# Editing a nanobody against a Paenibacillus zinc-finger protein

The target is a transcription factor zinc-finger domain-containing protein from Paenibacillus.

Target sequence: MEDKMDFICPVCGYDELKQPPYDEKGNESFDVCLCCGFEFGVDDMLFTFEAYRKEWLSNGAKWFFANIQSDNWSVDDQLKNIEKIKPMYTPYNRRKR

Starting nanobody, numbered sequentially along the chain: EVQLLESGGGLVQAGDSLRLSCAASGRTDGINAMGWFRQAPGKEREFVAAIRLFLDLTYYADSVKGRFTISRDNAKNTVYLQMNSLKPEDTAIYYCAAQRSRGLILKLLTGNADYWGQGTQVTVSS

Predicted starting complex, target first:
Amino acid sequence: MEDKMDFICPVCGYDELKQPPYDEKGNESFDVCLCCGFEFGVDDMLFTFEAYRKEWLSNGAKWFFANIQSDNWSVDDQLKNIEKIKPMYTPYNRRKR
Amino acid sequence: EVQLLESGGGLVQAGDSLRLSCAASGRTDGINAMGWFRQAPGKEREFVAAIRLFLDLTYYADSVKGRFTISRDNAKNTVYLQMNSLKPEDTAIYYCAAQRSRGLILKLLTGNADYWGQGTQVTVSS
Repeated sequence: MEDKMDFICPVCGYDELKQPPYDEKGNESFDVCLCCGFEFGVDDMLFTFEAYRKEWLSNGAKWFFANIQSDNWSVDDQLKNIEKIKPMYTPYNRRKR
Repeated sequence: EVQLLESGGGLVQAGDSLRLSCAASGRTDGINAMGWFRQAPGKEREFVAAIRLFLDLTYYADSVKGRFTISRDNAKNTVYLQMNSLKPEDTAIYYCAAQRSRGLILKLLTGNADYWGQGTQVTVSS
């Protein structure tokens, strides 16, 4: 259960990341969310999760890798997954710097 | 195969502006990021600017922030580098680079691009 919560994109709520975006010590994975395109370790130097999410949503919430988008996908439902993310292991405090 | 053709280089005076263009041709349908590198005589090639075609996100080296702007046309086959307030330290061969792939912009930013142009000379005199 908790391992699945660690596989959720903190930007868009995509819940099938291949690895956690950050490890237990907050080290970046340098992986990319296939939904919103956020690259962990690069874009978190330039954007807060919230700022990137706003930009992504204003552009129509398009999938970075559209081939895996399901037919009945709902951005509003996916965004609810963000509430499941454990705050202790996110780099939220790093990006406020 | 993708071919990158730079243009717009030249000799200018400090404080002038130049606009570089890079046209991509061939099998461009998988390119997801393009950018510019430069190499001055006796120095290693360094990152200048990149644009990620998804969301048109832009990335700049600290040395050019506020002076250079990367952009692209709507066809997504050409990128531009607007270079304002040029300094003699900007003198270099400017190379266009492109990345086909599934989106690790870090590879482009660190010079591990899939395709490279032949370069265009920019010379800024005092």

All structures and outcomes here are computed predictions, not measurements.

## Candidate 1: L55R, Y59D, R102S

In the binder's CDR2, Leu55 rests against the target's Tyr52, Trp56 and Asn59, while Tyr59 hydrogen-bonds to target Asp43 and touches Leu46. Arg102, in CDR3, grazes target Phe64.

The calculation strongly disfavors these edits and yields no reliable complex. A charge among aromatic rings or an acid facing Asp43 could be costly, but neither is tested alone.

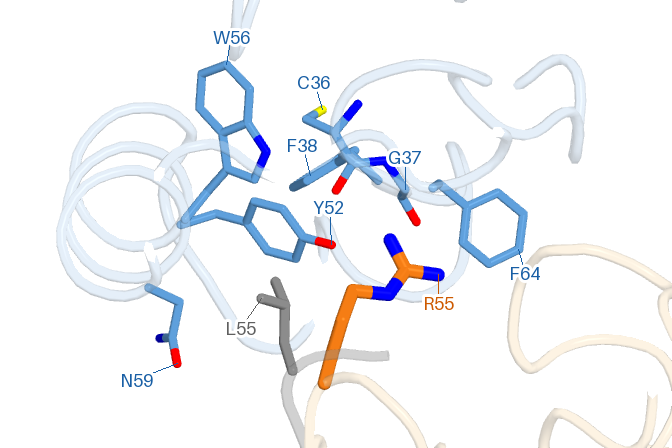
L55R overlaid on the earlier pose near Tyr52, Trp56 and Asn59, with the old side chain gray, the new one orange and target residues blue. These views use one predicted model apiece and draw its polar contacts as dashes; some don't hold up in repeat predictions, and the text doesn't count them.

## Candidate 2: L57I

Leu57 in CDR2 lies against the target's Phe47 and Tyr52.

Computed binding goes up, and this becomes the current lead. Isoleucine keeps both partners, and binder Arg52 gains a hydrogen bond to target Tyr52. Branching closer to the backbone may settle the loop while preserving hydrophobic contact.

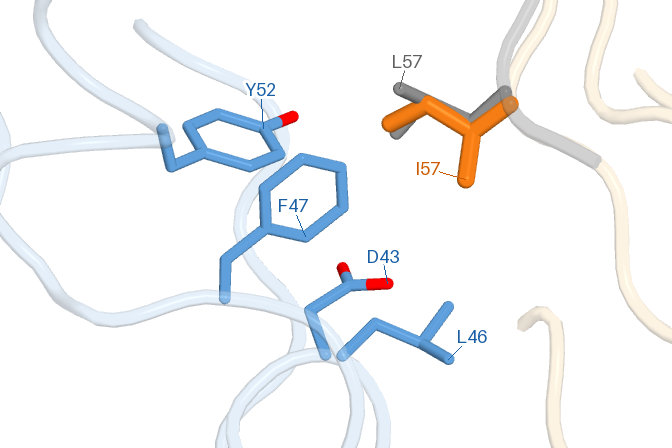
L57I beside target Phe47 and Tyr52.

## Candidate 3: L55F

This edit puts a ring in place of Leu55, which meets the target's Tyr52, Trp56 and Asn59.

The candidate ranks far lower. Phe55 retains only Tyr52, binder Arg52 loses its bond to that residue, and binder Phe54 leaves target Cys36. The ring seems to fit poorly and disturb its neighbors.

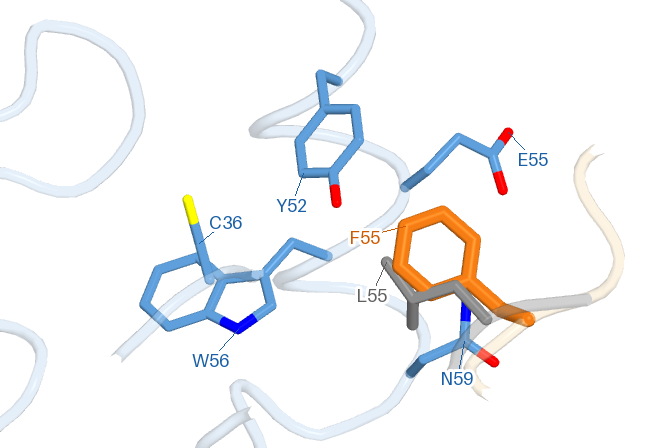
L55F near target Tyr52, Trp56 and Asn59.

## Candidate 4: Y59Q, R102S, L104I

In the current lead, Tyr59 bonds to target Asp43 and touches Val42 and Leu46. In CDR3, Arg102 contacts target Phe64 and Phe65, and Leu104 covers target Asp31, Val32 and Glu39.

Predicted binding is much weaker, with no dependable placement. Glutamine can hydrogen-bond but lacks tyrosine's flat surface, one possible cost among these edits.

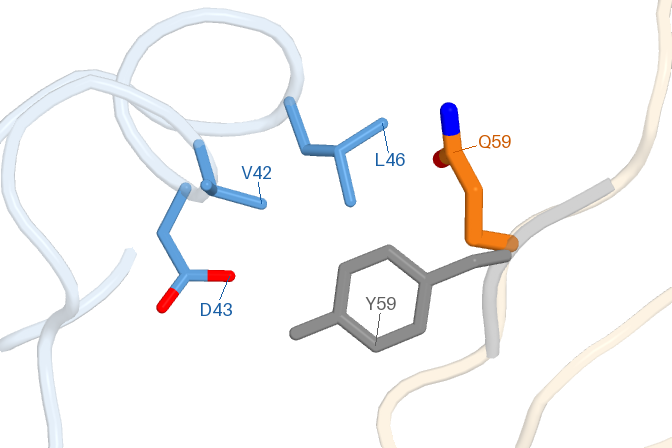
Y59Q overlaid on the earlier pose near target Val42, Asp43 and Leu46.

## Candidate 5: F54Y

Phe54 in CDR2 nestles among the target's Cys36, Gly37, Trp56, Lys62, Trp63 and Phe64.

Adding a hydroxyl is predicted to impair binding greatly, and the binder finds no convincing position. This pocket may accommodate a polar ring tip poorly.

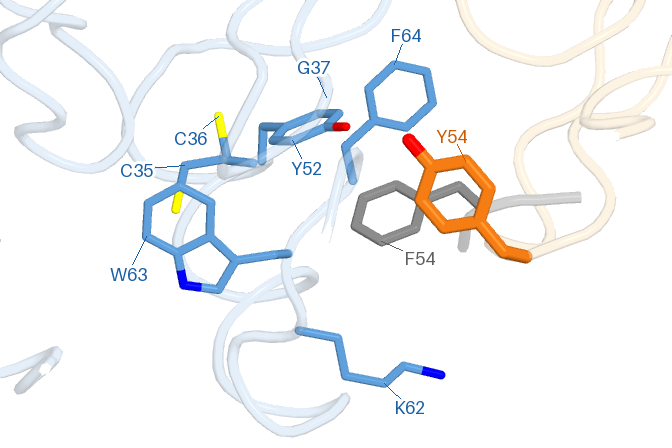
F54Y overlaid on the earlier pose near target Cys36, Trp63 and Phe64.

## Candidate 6: R52Y, F54Y, Y59W

Binder Arg52 forms a salt bridge with target Asp43 and hydrogen bonds to Tyr52 and the Gly37 backbone. Phe54 fills its aromatic pocket, and Tyr59 bonds to Asp43.

The combination ranks far lower and leaves the complex uncertain. Removing arginine's charge beside an acid may hurt, but F54Y alone already causes a large drop.

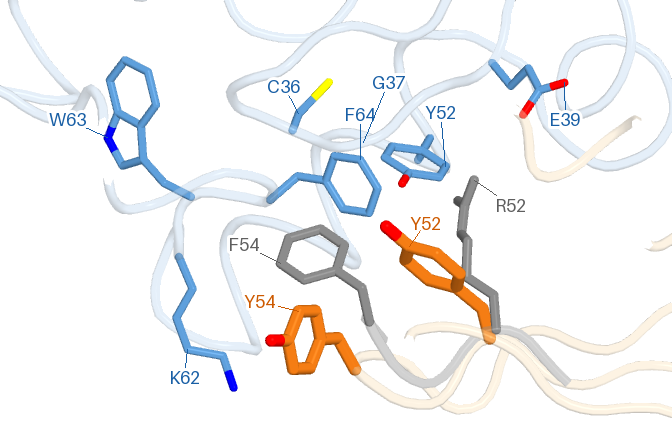
F54Y and R52Y overlaid on the earlier pose near target Gly37, Glu39 and Trp63.

## Candidate 7: I57L, R102G, I105F

Ile57 touches the target's Phe47 and Tyr52, and Arg102 its Phe64 and Phe65. Ile105 in CDR3 lies against target Glu39 and Val42, with a backbone hydrogen bond to Glu39.

Computed binding goes down. Gly102 has no stable partner, and Phe105 keeps the backbone bond and Val42 but loses its packing against Glu39. Leu57 keeps its partners, yet binder Arg52's bond to target Tyr52 disappears, as does binder Tyr59's contact with Val42. Undoing L57I probably contributes.

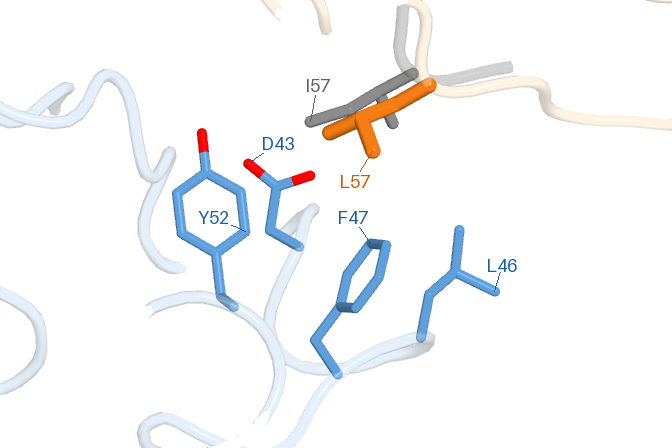
I57L beside target Phe47 and Tyr52.

## Candidate 8: L106K

Leu106 in CDR3 touches the target's Phe30 and Val42, and its backbone bonds to Glu39.

Predicted binding is essentially unchanged, so the current lead keeps leucine. Lysine loses Val42 but retains Phe30 and the backbone bond. Its long carbon chain may partly substitute for leucine.

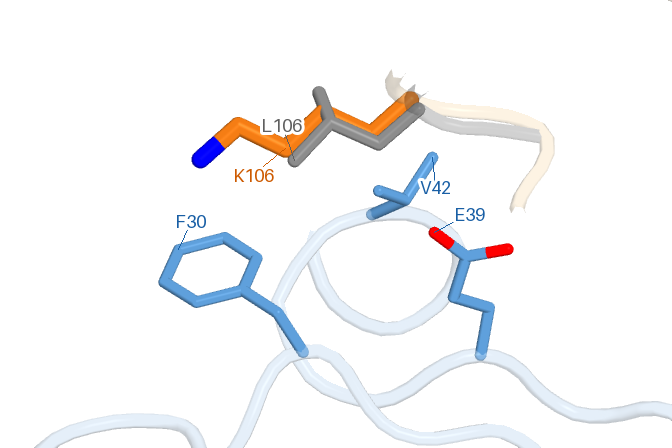
L106K near target Phe30, Glu39 and Val42.

## Candidate 9: N32D, R102P, L104F

Asn32 in the binder's CDR1 only brushes target Phe64. Arg102 meets the target's Phe64 and Phe65, and Leu104 its Asp31, Val32 and Glu39.

The candidate is predicted to bind more tightly and becomes the current lead. Asp32 settles against Phe64, Pro102 contacts target Leu34 and Phe65, and Phe104 keeps leucine's partners. Binder Arg52 gains a salt bridge to Glu39 and loses its bond to target Tyr52. Proline may stiffen CDR3 and phenylalanine may offer more surface, but this comparison cannot divide the credit.

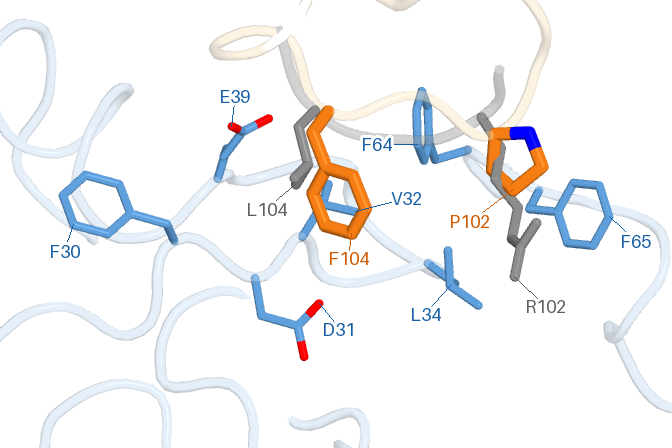
L104F and R102P near target Val32, Leu34, Glu39 and Phe65.

## Candidate 10: P102R

This edit restores arginine in place of Pro102, which touches the target's Leu34 and Phe65.

The reversal is disfavored by the calculation. Arg102 keeps only Phe65. Binder Asp32 leaves Phe64, while Glu39 loses its salt bridge with binder Arg52 and its packing against Ile105. Proline therefore helps in this setting, perhaps by holding the loop in a shape that supports other contacts.

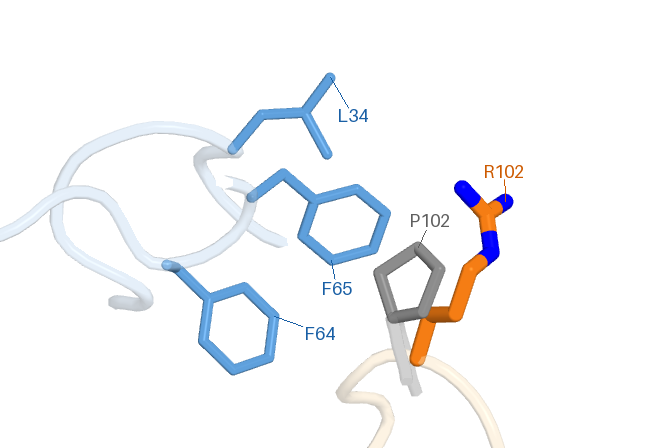
P102R near target Leu34, Phe64 and Phe65.

## Candidate 11: F54Y, P102S, F104Y

Phe54 occupies the pocket by target Trp63. Pro102 meets the target's Leu34 and Phe65, and Phe104 its Asp31, Val32 and Glu39.

Computed binding falls sharply, without a trustworthy complex. Each edit adds a hydroxyl to a nonpolar contact, though F54Y could explain the drop by itself.

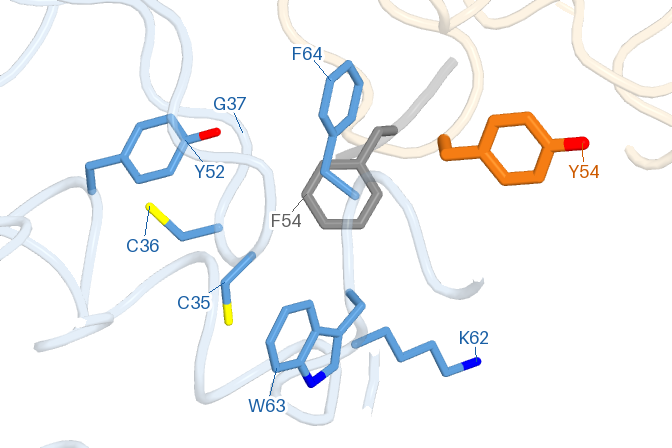
F54Y overlaid on the earlier pose near target Cys36, Lys62 and Trp63.

## Candidate 12: L55W

Tryptophan replaces Leu55 against the target's Tyr52, Trp56 and Asn59.

This ranks far lower, and no clear binding arrangement emerges. As with phenylalanine, a large flat ring probably cannot match leucine's fit.

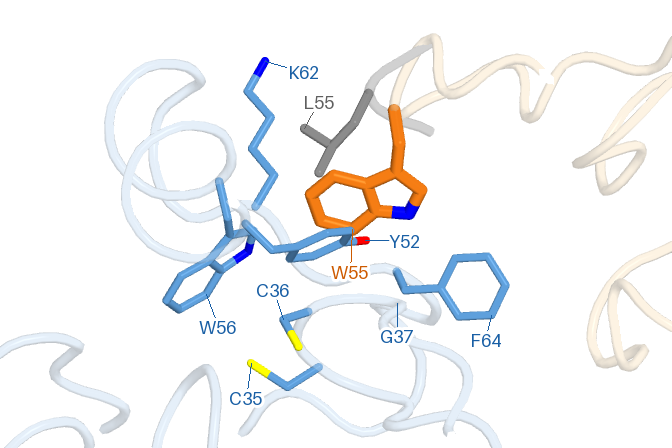
L55W overlaid on the earlier pose near target Tyr52 and Trp56.

## Candidate 13: F54Y

The edit is now made alone in the current lead, where Phe54 still contacts the target's Cys36, Gly37, Trp56, Lys62, Trp63 and Phe64.

The calculation strongly disfavors it. Tyr54 hydrogen-bonds to Trp56 and to the backbones of target Cys35 and Lys62, but no longer packs against Gly37 or Trp56. New hydrogen bonds need not be a gain: they may not repay the cost of stripping water from the hydroxyl and shifting the ring.

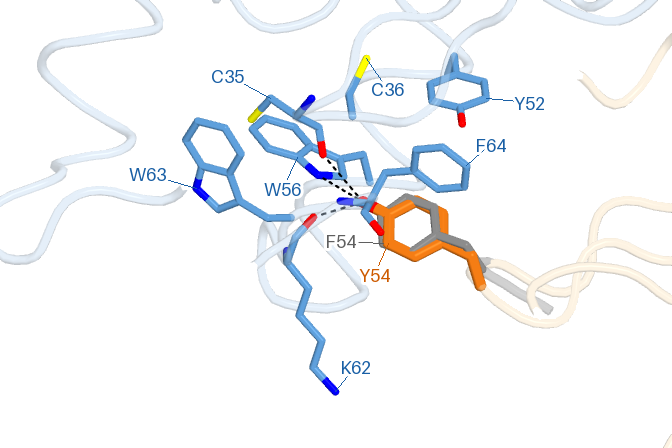
F54Y among target Cys35, Trp56, Lys62 and Trp63.

## Candidate 14: D32E, I57V, G103R

Binder Asp32 touches target Phe64, and Ile57 meets target Phe47 and Tyr52. Gly103 in CDR3 skims the target's Val32, Glu39 and Phe64.

The candidate is predicted to bind much more weakly. Arg103 forms a salt bridge with Asp31 and contacts Val32 and Leu34, but Glu32 hardly reaches Phe64 and the shorter Val57 loses Tyr52. Binder Pro102 loses both partners, and Phe54 leaves Trp56. The lost packing appears to outweigh the new charge pair.

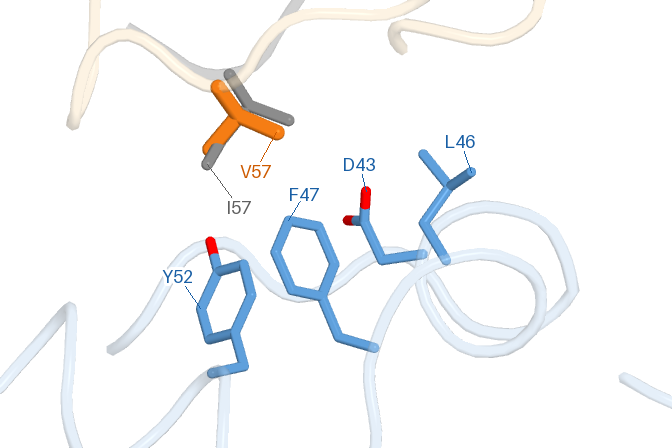
I57V near target Phe47 and Tyr52.

## Candidate 15: L55T

A smaller, polar side chain replaces Leu55 beside the target's Tyr52, Trp56 and Asn59.

Computed binding drops steeply, and the binder's placement is unresolved. Threonine probably lacks the reach and nonpolar surface to fill this site.

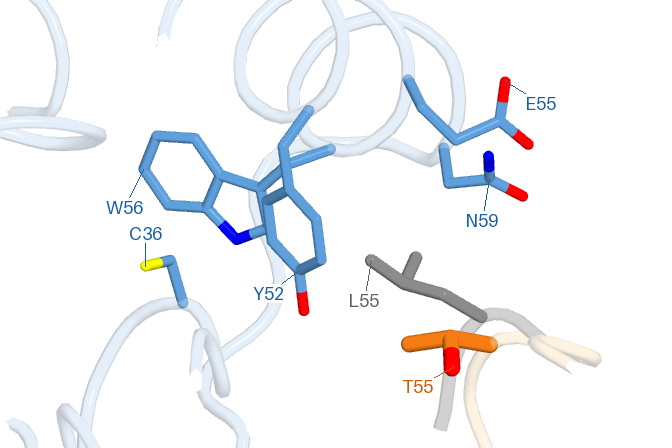
L55T overlaid on the earlier pose near target Tyr52, Trp56 and Asn59.

## Candidate 16: P102Y, G103L, I105A

Pro102 contacts the target's Leu34 and Phe65, Gly103 lightly touches its Val32, Glu39 and Phe64, and Ile105 lies against its Glu39 and Val42.

These edits are predicted to impair binding severely, leaving no credible complex. Added bulk at 102 and 103 or lost bulk at 105 could be responsible.

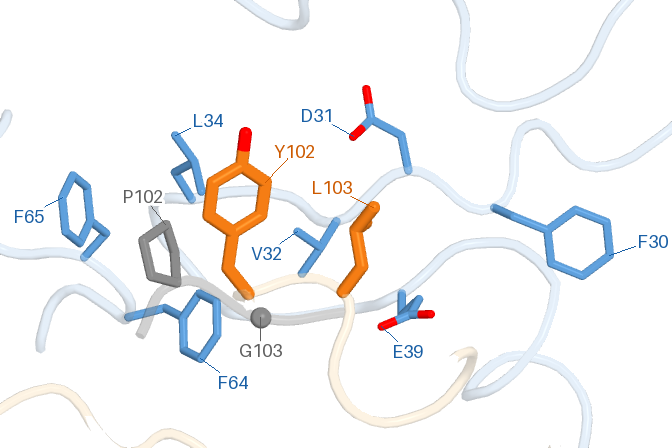
P102Y and G103L overlaid on the earlier pose near target Val32, Leu34 and Phe65.

## Candidate 17: L55F

Phenylalanine is tried in the current lead, where Leu55 still meets the target's Tyr52, Trp56 and Asn59.

It again ranks far lower, now without a reliable placement. The edits in CDR1 and CDR3 apparently make this site no more receptive to a ring.

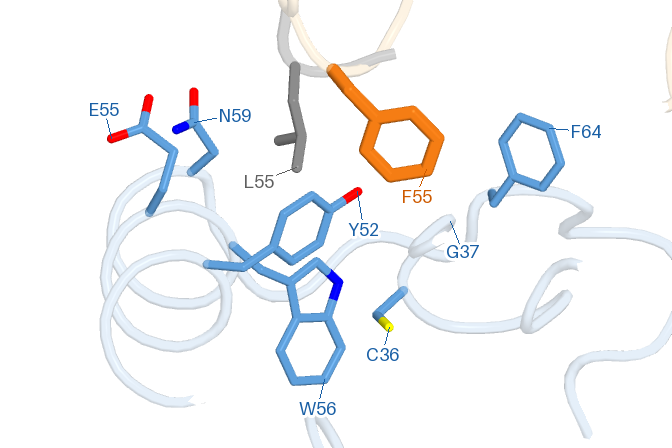
L55F overlaid on the earlier pose near target Tyr52, Trp56 and Asn59.

## Candidate 18: L55P

Proline takes the place of Leu55 against the target's Tyr52, Trp56 and Asn59.

Predicted binding is far weaker, and the complex is uncertain. Proline is shorter and may distort CDR2. Taken together, the substitutions here suggest a need for leucine's particular size and shape.

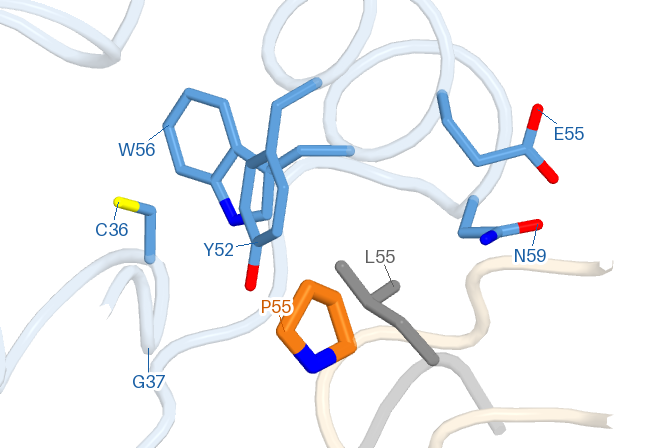
L55P near target Tyr52, Trp56 and Asn59.

## What this target wants from a binder

The best design is candidate 9, carrying N32D, L57I, R102P and L104F. It ranks far higher than the start, and its predicted interface is moderately confident.

Final sequence: EVQLLESGGGLVQAGDSLRLSCAASGRTDGIDAMGWFRQAPGKEREFVAAIRLFLDITYYADSVKGRFTISRDNAKNTVYLQMNSLKPEDTAIYYCAAQRSPGFILKLLTGNADYWGQGTQVTVSS

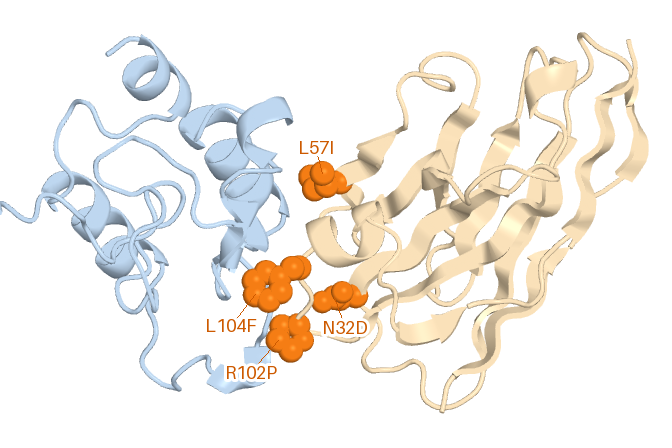
The final complex, with the target pale blue, the binder pale orange and side chains that differ from the start as orange spheres.

In CDR2, the predictions favor closely fitted nonpolar side chains: Phe54 in the pocket by target Trp56, Trp63 and Phe64, Leu55 against target Tyr52 and Trp56, and Ile57 against target Phe47 and Tyr52. Beside them, positively charged Arg52 pairs with target Glu39 and bonds to the Gly37 backbone, while Tyr59 bonds to target Asp43. Neither of these two binder residues is edited alone, so their importance is less certain.

In CDR3, the predictions favor Pro102 against target Leu34 and Phe65, followed by Gly103 and hydrophobic residues at 104 and 105. The backbones of Ile105 and Leu106 bond to target Glu39, and position 106 tolerates lysine. Phe104 and CDR1's Asp32 belong to the favored combination, though their separate contributions are unknown.

The calculations argue against tyrosine at 54, against larger, smaller or polar replacements for Leu55, and against giving up close packing to gain a hydrogen bond or salt bridge.